# Fitting a helical minibinder to a VCH-CASS1 domain

The site on this target, an integron cassette VCH-CASS1 chain domain-containing protein from Hyphomicrobiales, mixed nonpolar side chains with charged residues and exposed backbone. A binder had to cover the nonpolar surface without stranding polar groups away from water.

Target sequence: MAITAKDVQQLNEYAKGVMDRAEHHAGNVKGSALTVLGGIIWRADADSIRIRQYAGSPANMLWIKVNGKDYAFRYDHASEQIEIRDGSQNGTILHAIDDAVPITAIETIMRGL

Starting 90-residue binder: DDDDFSLFLRAMSNRDIAEDERESFFKLFEELFEGDDDEEEAKAYLKSFLKVLLDLIVDLLKKNGVPESVAEKLKEKFEKRIDKIVKKFQ

Predicted complex (target, then binder):
Amino acid sequence: MAITAKDVQQLNEYAKGVMDRAEHHAGNVKGSALTVLGGIIWRADADSIRIRQYAGSPANMLWIKVNGKDYAFRYDHASEQIEIRDGSQNGTILHAIDDAVPITAIETIMRGL
Amino acid sequence: DDDDFSLFLRAMSNRDIAEDERESFFKLFEELFEGDDDEEEAKAYLKSFLKVLLDLIVDLLKKNGVPESVAEKLKEKFEKRIDKIVKKFQ
């Protein structure tokens, strides 16, 4: 635990610094990313979170288990979408999510995993 | 557990209030996928990030009329979830 109002303020100030250094990027996935994170908190199996590269890719993926099944979450910069992939060897894209996907559709996705 | 996600979704529907913070949190979310930190450092970052996100969500719920007892119950449940799903020394 140990999250305080000061901790929230510090993280926000750090994030603003990151955005000042990077190109500001309006809203394709911002709300949906937070919604997906809430779904991960809600559905991930205990001790199942892993942050690892996939198959020689330089980018990390966020791996979870839900009821023993593996899923990988990836942000794709080219499409500006969050991908939910089957955690099998081939990693088939099951869902691609951005802010055009209604929150209710994201809810259905996270409930169905 | 099912109702807890619905409360989280309610906070997300209030996005006009959280727009600046959503942009800031998105950059931090993006860092999960672009860092070269070892896995334990990345997991520590994720755990801290999720806890700060949870505090934001709880604050938004309270500001928008959710009873404090309901918002605090969400906080308690999701803090336990975060600790269970992201373990450092296990």
């Amino acid at each position: 635990m140990a999250i305080t109002a000061k901790d929230v303020q510090q993280l926000n100030e750090y994030a603003k610094g990151v955005m000042d250094r990077a190109e500001h990027h309006a809203g394709n996935v911002k709300g949906s990313a937070l919604t997906v994170l809430g779904g991960i908190i809600w559905r991930a199996d205990a001790d199942s979170i892993r942050i690892r590269q996939y198959a020689g890719s330089p980018a990390n993926m966020l791996w979870i288990k839900v009821n023993g099944k593996d899923y990988a979450f990836r942000y794709d910069h080219a499409s500006e979408q969050i991908e939910i992939r089957d955690g099998s060897q081939n990693g088939t894209i099951l869902h691609a999510i951005d802010d055009a996907v209604p929150i209710t559709a994201i809810e259905t996705i996270m409930r169905g995993l | 557990d099912d109702d807890d996600f619905s409360l989280f979704l309610r906070a997300m529907s209030n996005r006009d209030i959280a727009e600046d913070e959503r942009e800031s949190f998105f950059k931090l979310f993006e860092e999960l996928f672009e860092g070269d930190d070892d896995e334990e450092e990345a997991k520590a970052y994720l755990k801290s990030f999720l806890k700060v996100l949870l505090d934001l969500i709880v604050d938004l719920l309270k500001k928008n009329g959710v009873p404090e007892s309901v918002a605090e119950k969400l906080k308690e449940k999701f803090e336990k979830r975060i600790d269970k799903i992201v373990k450092k020394f296990q």

All structures and outcomes here were computed, and none was measured. Each candidate carried one binder substitution and was compared with the template, the best design up to that point.

## 1. I85W

I85W was predicted to be strongly deleterious. In binder helix 4, I85 had packed against target I41, A44 and I49 and shared a backbone hydrogen bond with I49. Tryptophan gave no reliable complex, perhaps because its rings were too bulky.

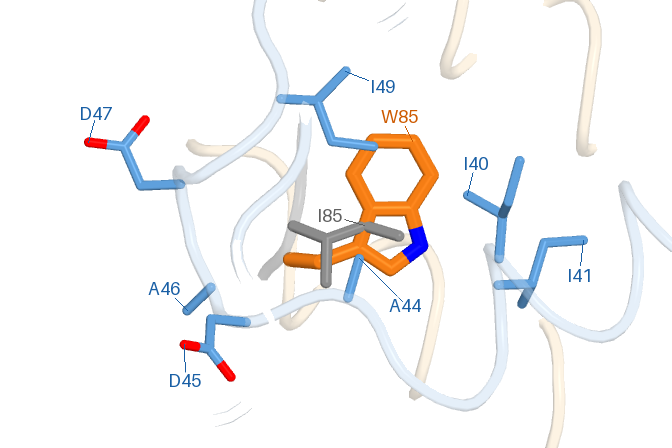
I85W near target I41, A44 and I49, with the old side chain gray, the new one orange and target residues blue. Dashes in these pictures mark polar contacts in a single prediction; only those that persist from model to model count as bonds in the text.

## 2. I85Y

With I85Y, predicted affinity fell sharply. Tyrosine also left the binding mode uncertain. Taken together, the two aromatic substitutions suggested that this spot suited a compact aliphatic side chain.

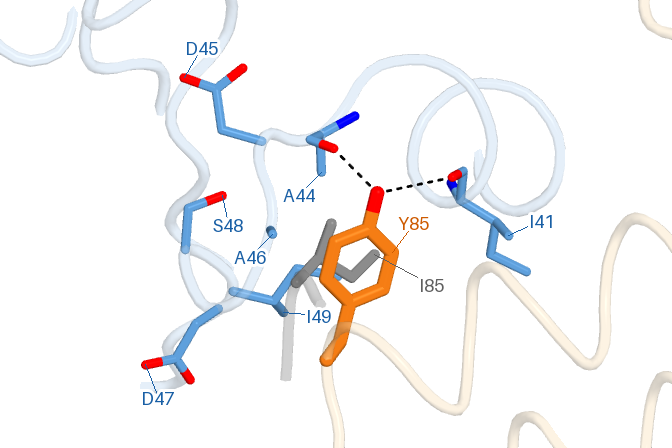
I85Y beside target I41, A44 and I49.

## 3. K84E

K84E outperformed the template in silico and replaced it. This helix 4 position kept its backbone hydrogen bond to target D47, while binder M12 gained contact with target G31. The charge reversal may have helped, but no new side-chain interaction at position 84 accounted for the gain.

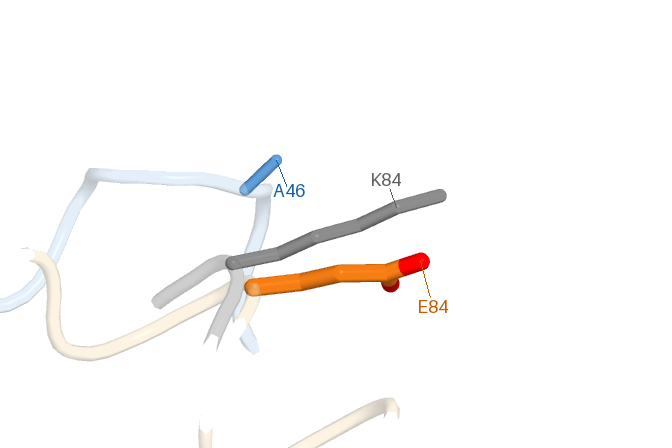
K84E with target A46.

## 4. E21M

Predicted affinity fell with E21M. In helix 2, E21 had only grazed target M19, and methionine found no lasting partner. The binder moved, losing the hydrogen bond from its S6 to target R111 and the packing of its L28 on target A15.

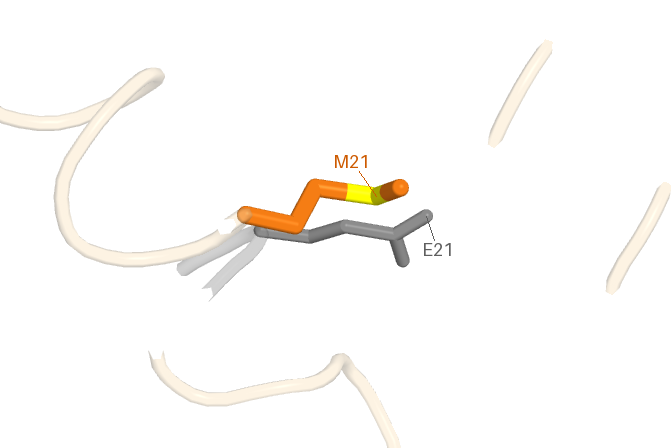
E21M, with the old binder superposed on the new pose and no target residue near enough to show.

## 5. F26K

F26K underperformed by a wide margin in silico. The helix 2 phenylalanine had rested against target V29, K30, A33 and Y75, and lysine yielded no dependable pose. It probably sacrificed ring packing while bringing a positive charge near target K30.

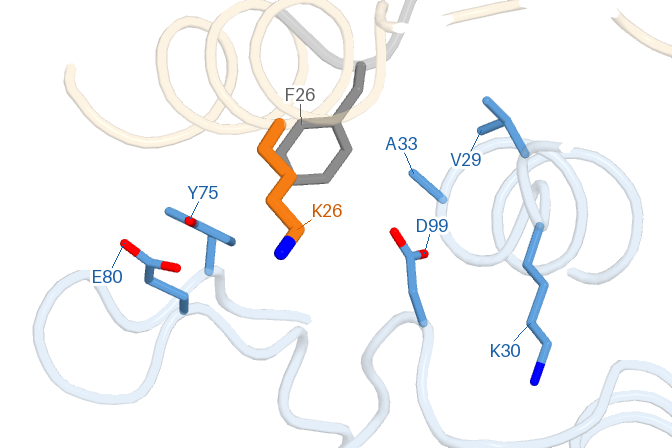
F26K among target V29, K30, A33 and Y75.

## 6. F5Y

F5Y was predicted to be beneficial, making K84E+F5Y the template. In helix 1, F5 had packed on target G38, G39, W42, E107 and M110. Tyrosine kept these contacts, reached target R111 and formed a hydrogen bond to the backbone of target T35. Binder D3 and F78 gained contact with target W42, although the M12 contact with target G31 was lost. The hydroxyl plausibly added a polar anchor without disturbing the ring's fit.

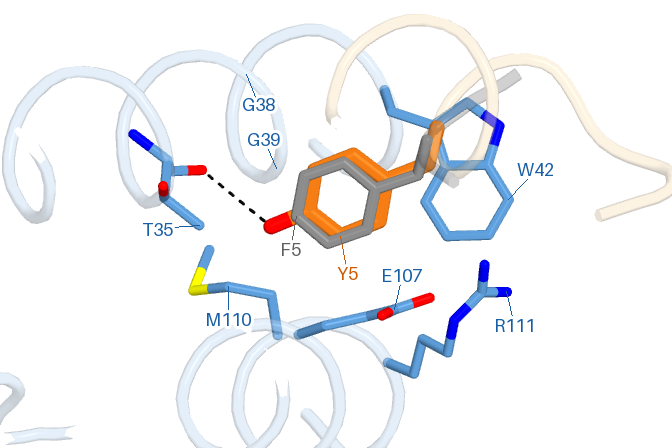
F5Y with target T35, G38, G39, W42, E107, M110 and R111.

## 7. K43E

K43E was predicted to be neutral and was not retained. The helix 3 lysine had lightly brushed target I49 and I51, whereas glutamate lay against target R50. Those charges were complementary, but gains elsewhere came with losses, including binder F49 on target L37, and may have canceled out.

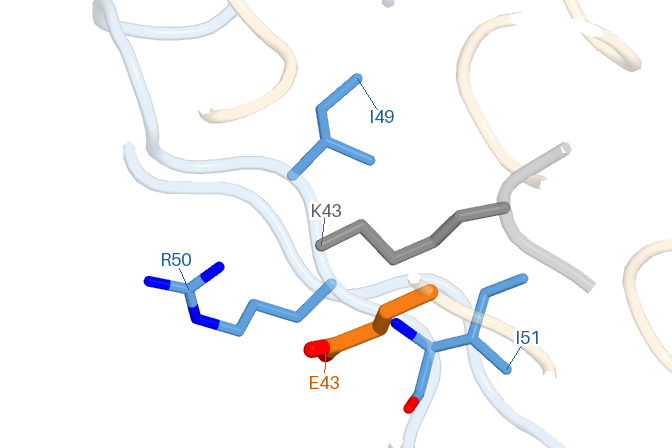
K43E beside target I49, R50 and I51.

## 8. V86F

V86F lowered predicted affinity steeply. Both side chains at this loop position touched target I49, but with phenylalanine the binder shifted. Its D3 lost target W42 and the salt bridge to target R111, and its Y5 lost the bond to target T35. New helix 1 contacts apparently could not compensate.

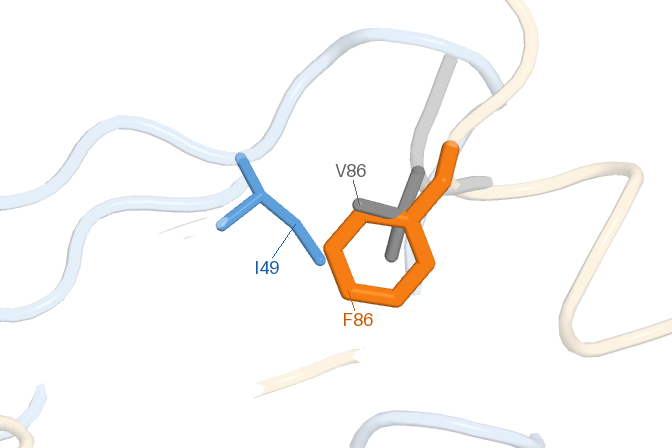
V86F near target I49, with the old binder superposed on the new pose.

## 9. E21Q

E21Q proved strongly deleterious in silico. Neither residue made a persistent target contact, yet the pose changed and the same D3 and Y5 interactions disappeared. Both replacements of E21 removed a negative charge, which may have mattered to the binder's own structure; direct contacts offered no explanation.

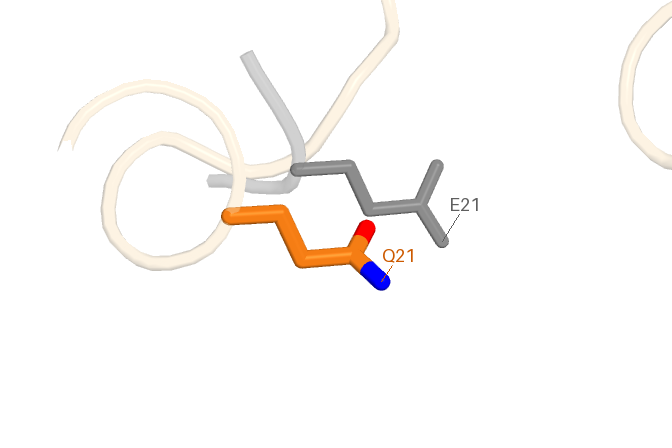
E21Q, with the old binder overlaid on the new pose and no target residue within drawing range.

## 10. G35L

G35L left predicted affinity essentially unchanged, so the template stood. The loop glycine had skimmed target R52, P58 and N60. Leucine packed on target I3 and hydrogen-bonded through its backbone to target N60. However, the binder shifted, its F26 leaving target V29 and its L28 leaving target A15, suggesting an even trade.

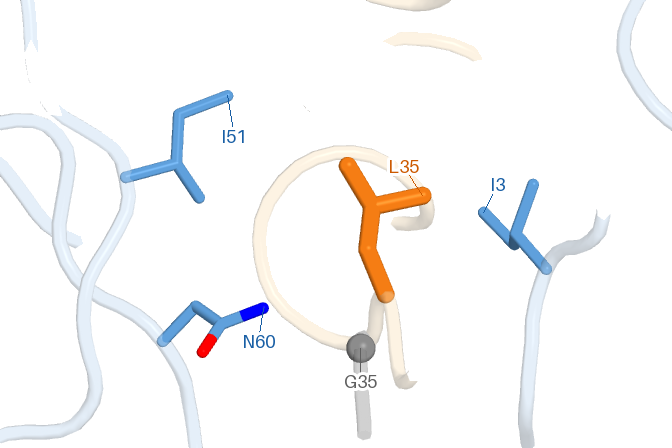
G35L with target I3, I51 and N60.

## 11. F33N

For F33N, predicted affinity dropped sharply. F33 in helix 2 had packed on target L62, R74 and Y75 and made a backbone hydrogen bond with target N60. Asparagine produced no credible complex, probably because a small polar amide could not replace the ring's nonpolar surface.

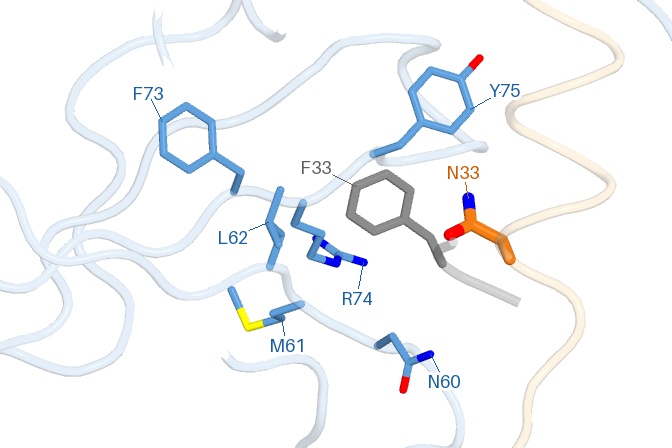
F33N, overlaid on the earlier pose, with target N60, L62, R74 and Y75.

## 12. E34K

E34K greatly underperformed the template in silico. The helix 2 glutamate had no stable target contact in the template, and lysine merely grazed target N60. The binder moved and again lost the D3 and Y5 interactions described above. Local contacts did not explain so large a penalty.

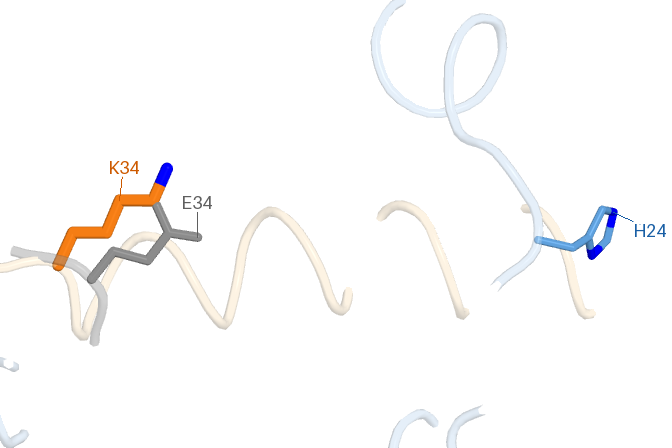
E34K near target H24.

## 13. E39L

E39L was predicted to be highly deleterious. From helix 3, E39 had formed a salt bridge with target R50, packed on target I51 and hydrogen-bonded to its backbone. Leucine could supply neither polar interaction, a likely reason that no trustworthy pose emerged.

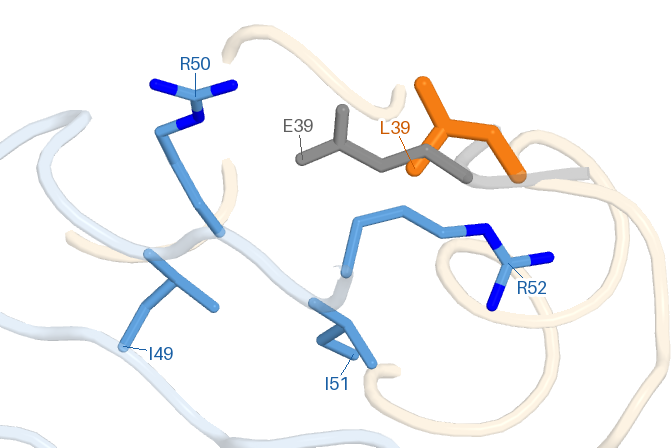
E39L, overlaid on the earlier pose, beside target R50 and I51.

## 14. E23D

E23D reduced predicted affinity. In helix 2, E23 had packed on target A26 and K30, and the shorter aspartate formed a salt bridge with K30. The accompanying shift broke the D3 and Y5 interactions, which seemingly outweighed the new ion pair.

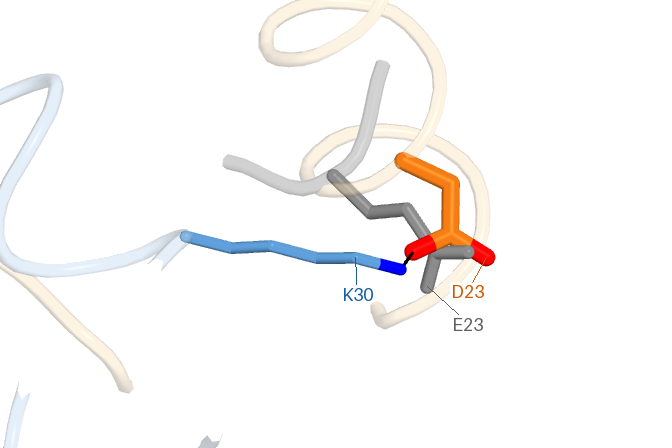
E23D with target K30, the old binder superposed on the new pose.

## 15. M12I

M12I underperformed in silico. Both residues packed on target L34 from helix 1, but the pose changed, separating binder D3 from target W42 and binder L28 from target A15. Branched isoleucine may have fitted less easily than flexible methionine.

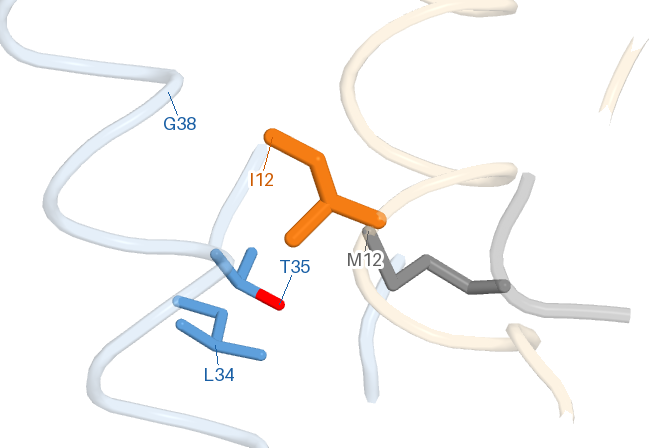
M12I near target L34, T35 and G38, with the old binder overlaid on the new pose.

## 16. F8D

A large fall in predicted affinity followed F8D. The helix 1 ring had lain over target G38, where the absence of a side chain allowed close approach. Aspartate gave no well-defined pose, plausibly because it put a charge where a flat nonpolar face had been.

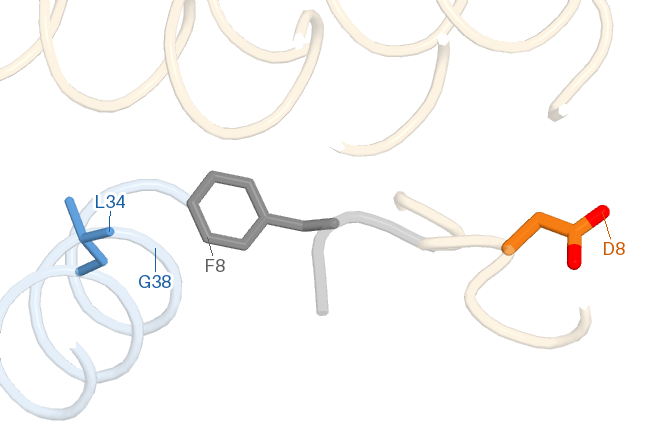
F8D, superposed on the earlier pose, near target L34 and G38.

## 17. D38A

D38A was predicted to be deleterious. The loop aspartate had made marginal contact with target R52; alanine made no steady contact, and the binder shifted. Lost charge attraction was possible, but the sparse contacts left the cause uncertain.

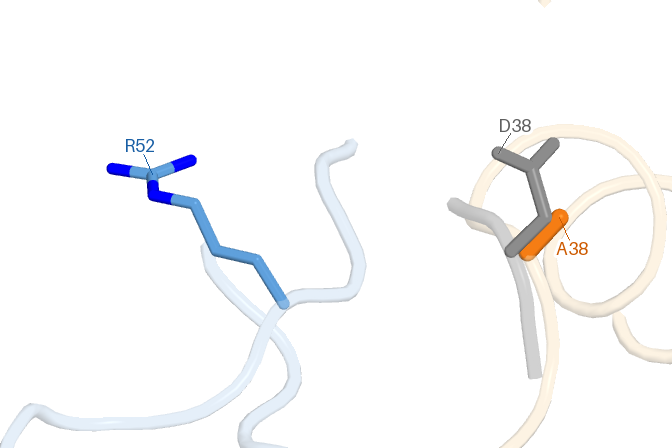
D38A near target R52.

## The resulting design

The best design was K84E+F5Y, which far outperformed the starting binder in silico and had a confidently modeled interface.

Final sequence: DDDDYSLFLRAMSNRDIAEDERESFFKLFEELFEGDDDEEEAKAYLKSFLKVLLDLIVDLLKKNGVPESVAEKLKEKFEKRIDEIVKKFQ

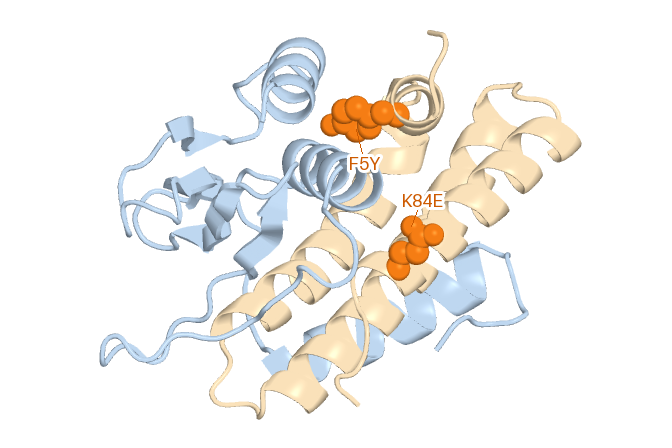
The final complex, with the target pale blue, the binder pale orange and the substituted side chains as orange spheres.

## What the target wanted

The predictions favored aromatic residues at binder positions 8, 26 and 33, facing target G38, the V29/K30/Y75 patch and the L62/R74/Y75 patch, respectively. At binder position 5 they preferred tyrosine, which combined packing with a hydrogen bond to target T35. They also favored compact aliphatic residues at binder positions 85 and 86 against target I49, and methionine over isoleucine at position 12. Binder F29, L46, L50 and L53 added nonpolar packing around target L37, I41 and I49, but were not varied.

Among polar residues, the models favored binder E39 opposite target R50, glutamate at binder positions 21, 23, 34 and 84, and aspartate at 38. They disfavored charged or small polar replacements for the interface rings, aromatic bulk at 85 or 86, and changes that pulled binder D3 and Y5 from their target partners. A new local contact was not enough to raise predicted affinity when others were lost with it.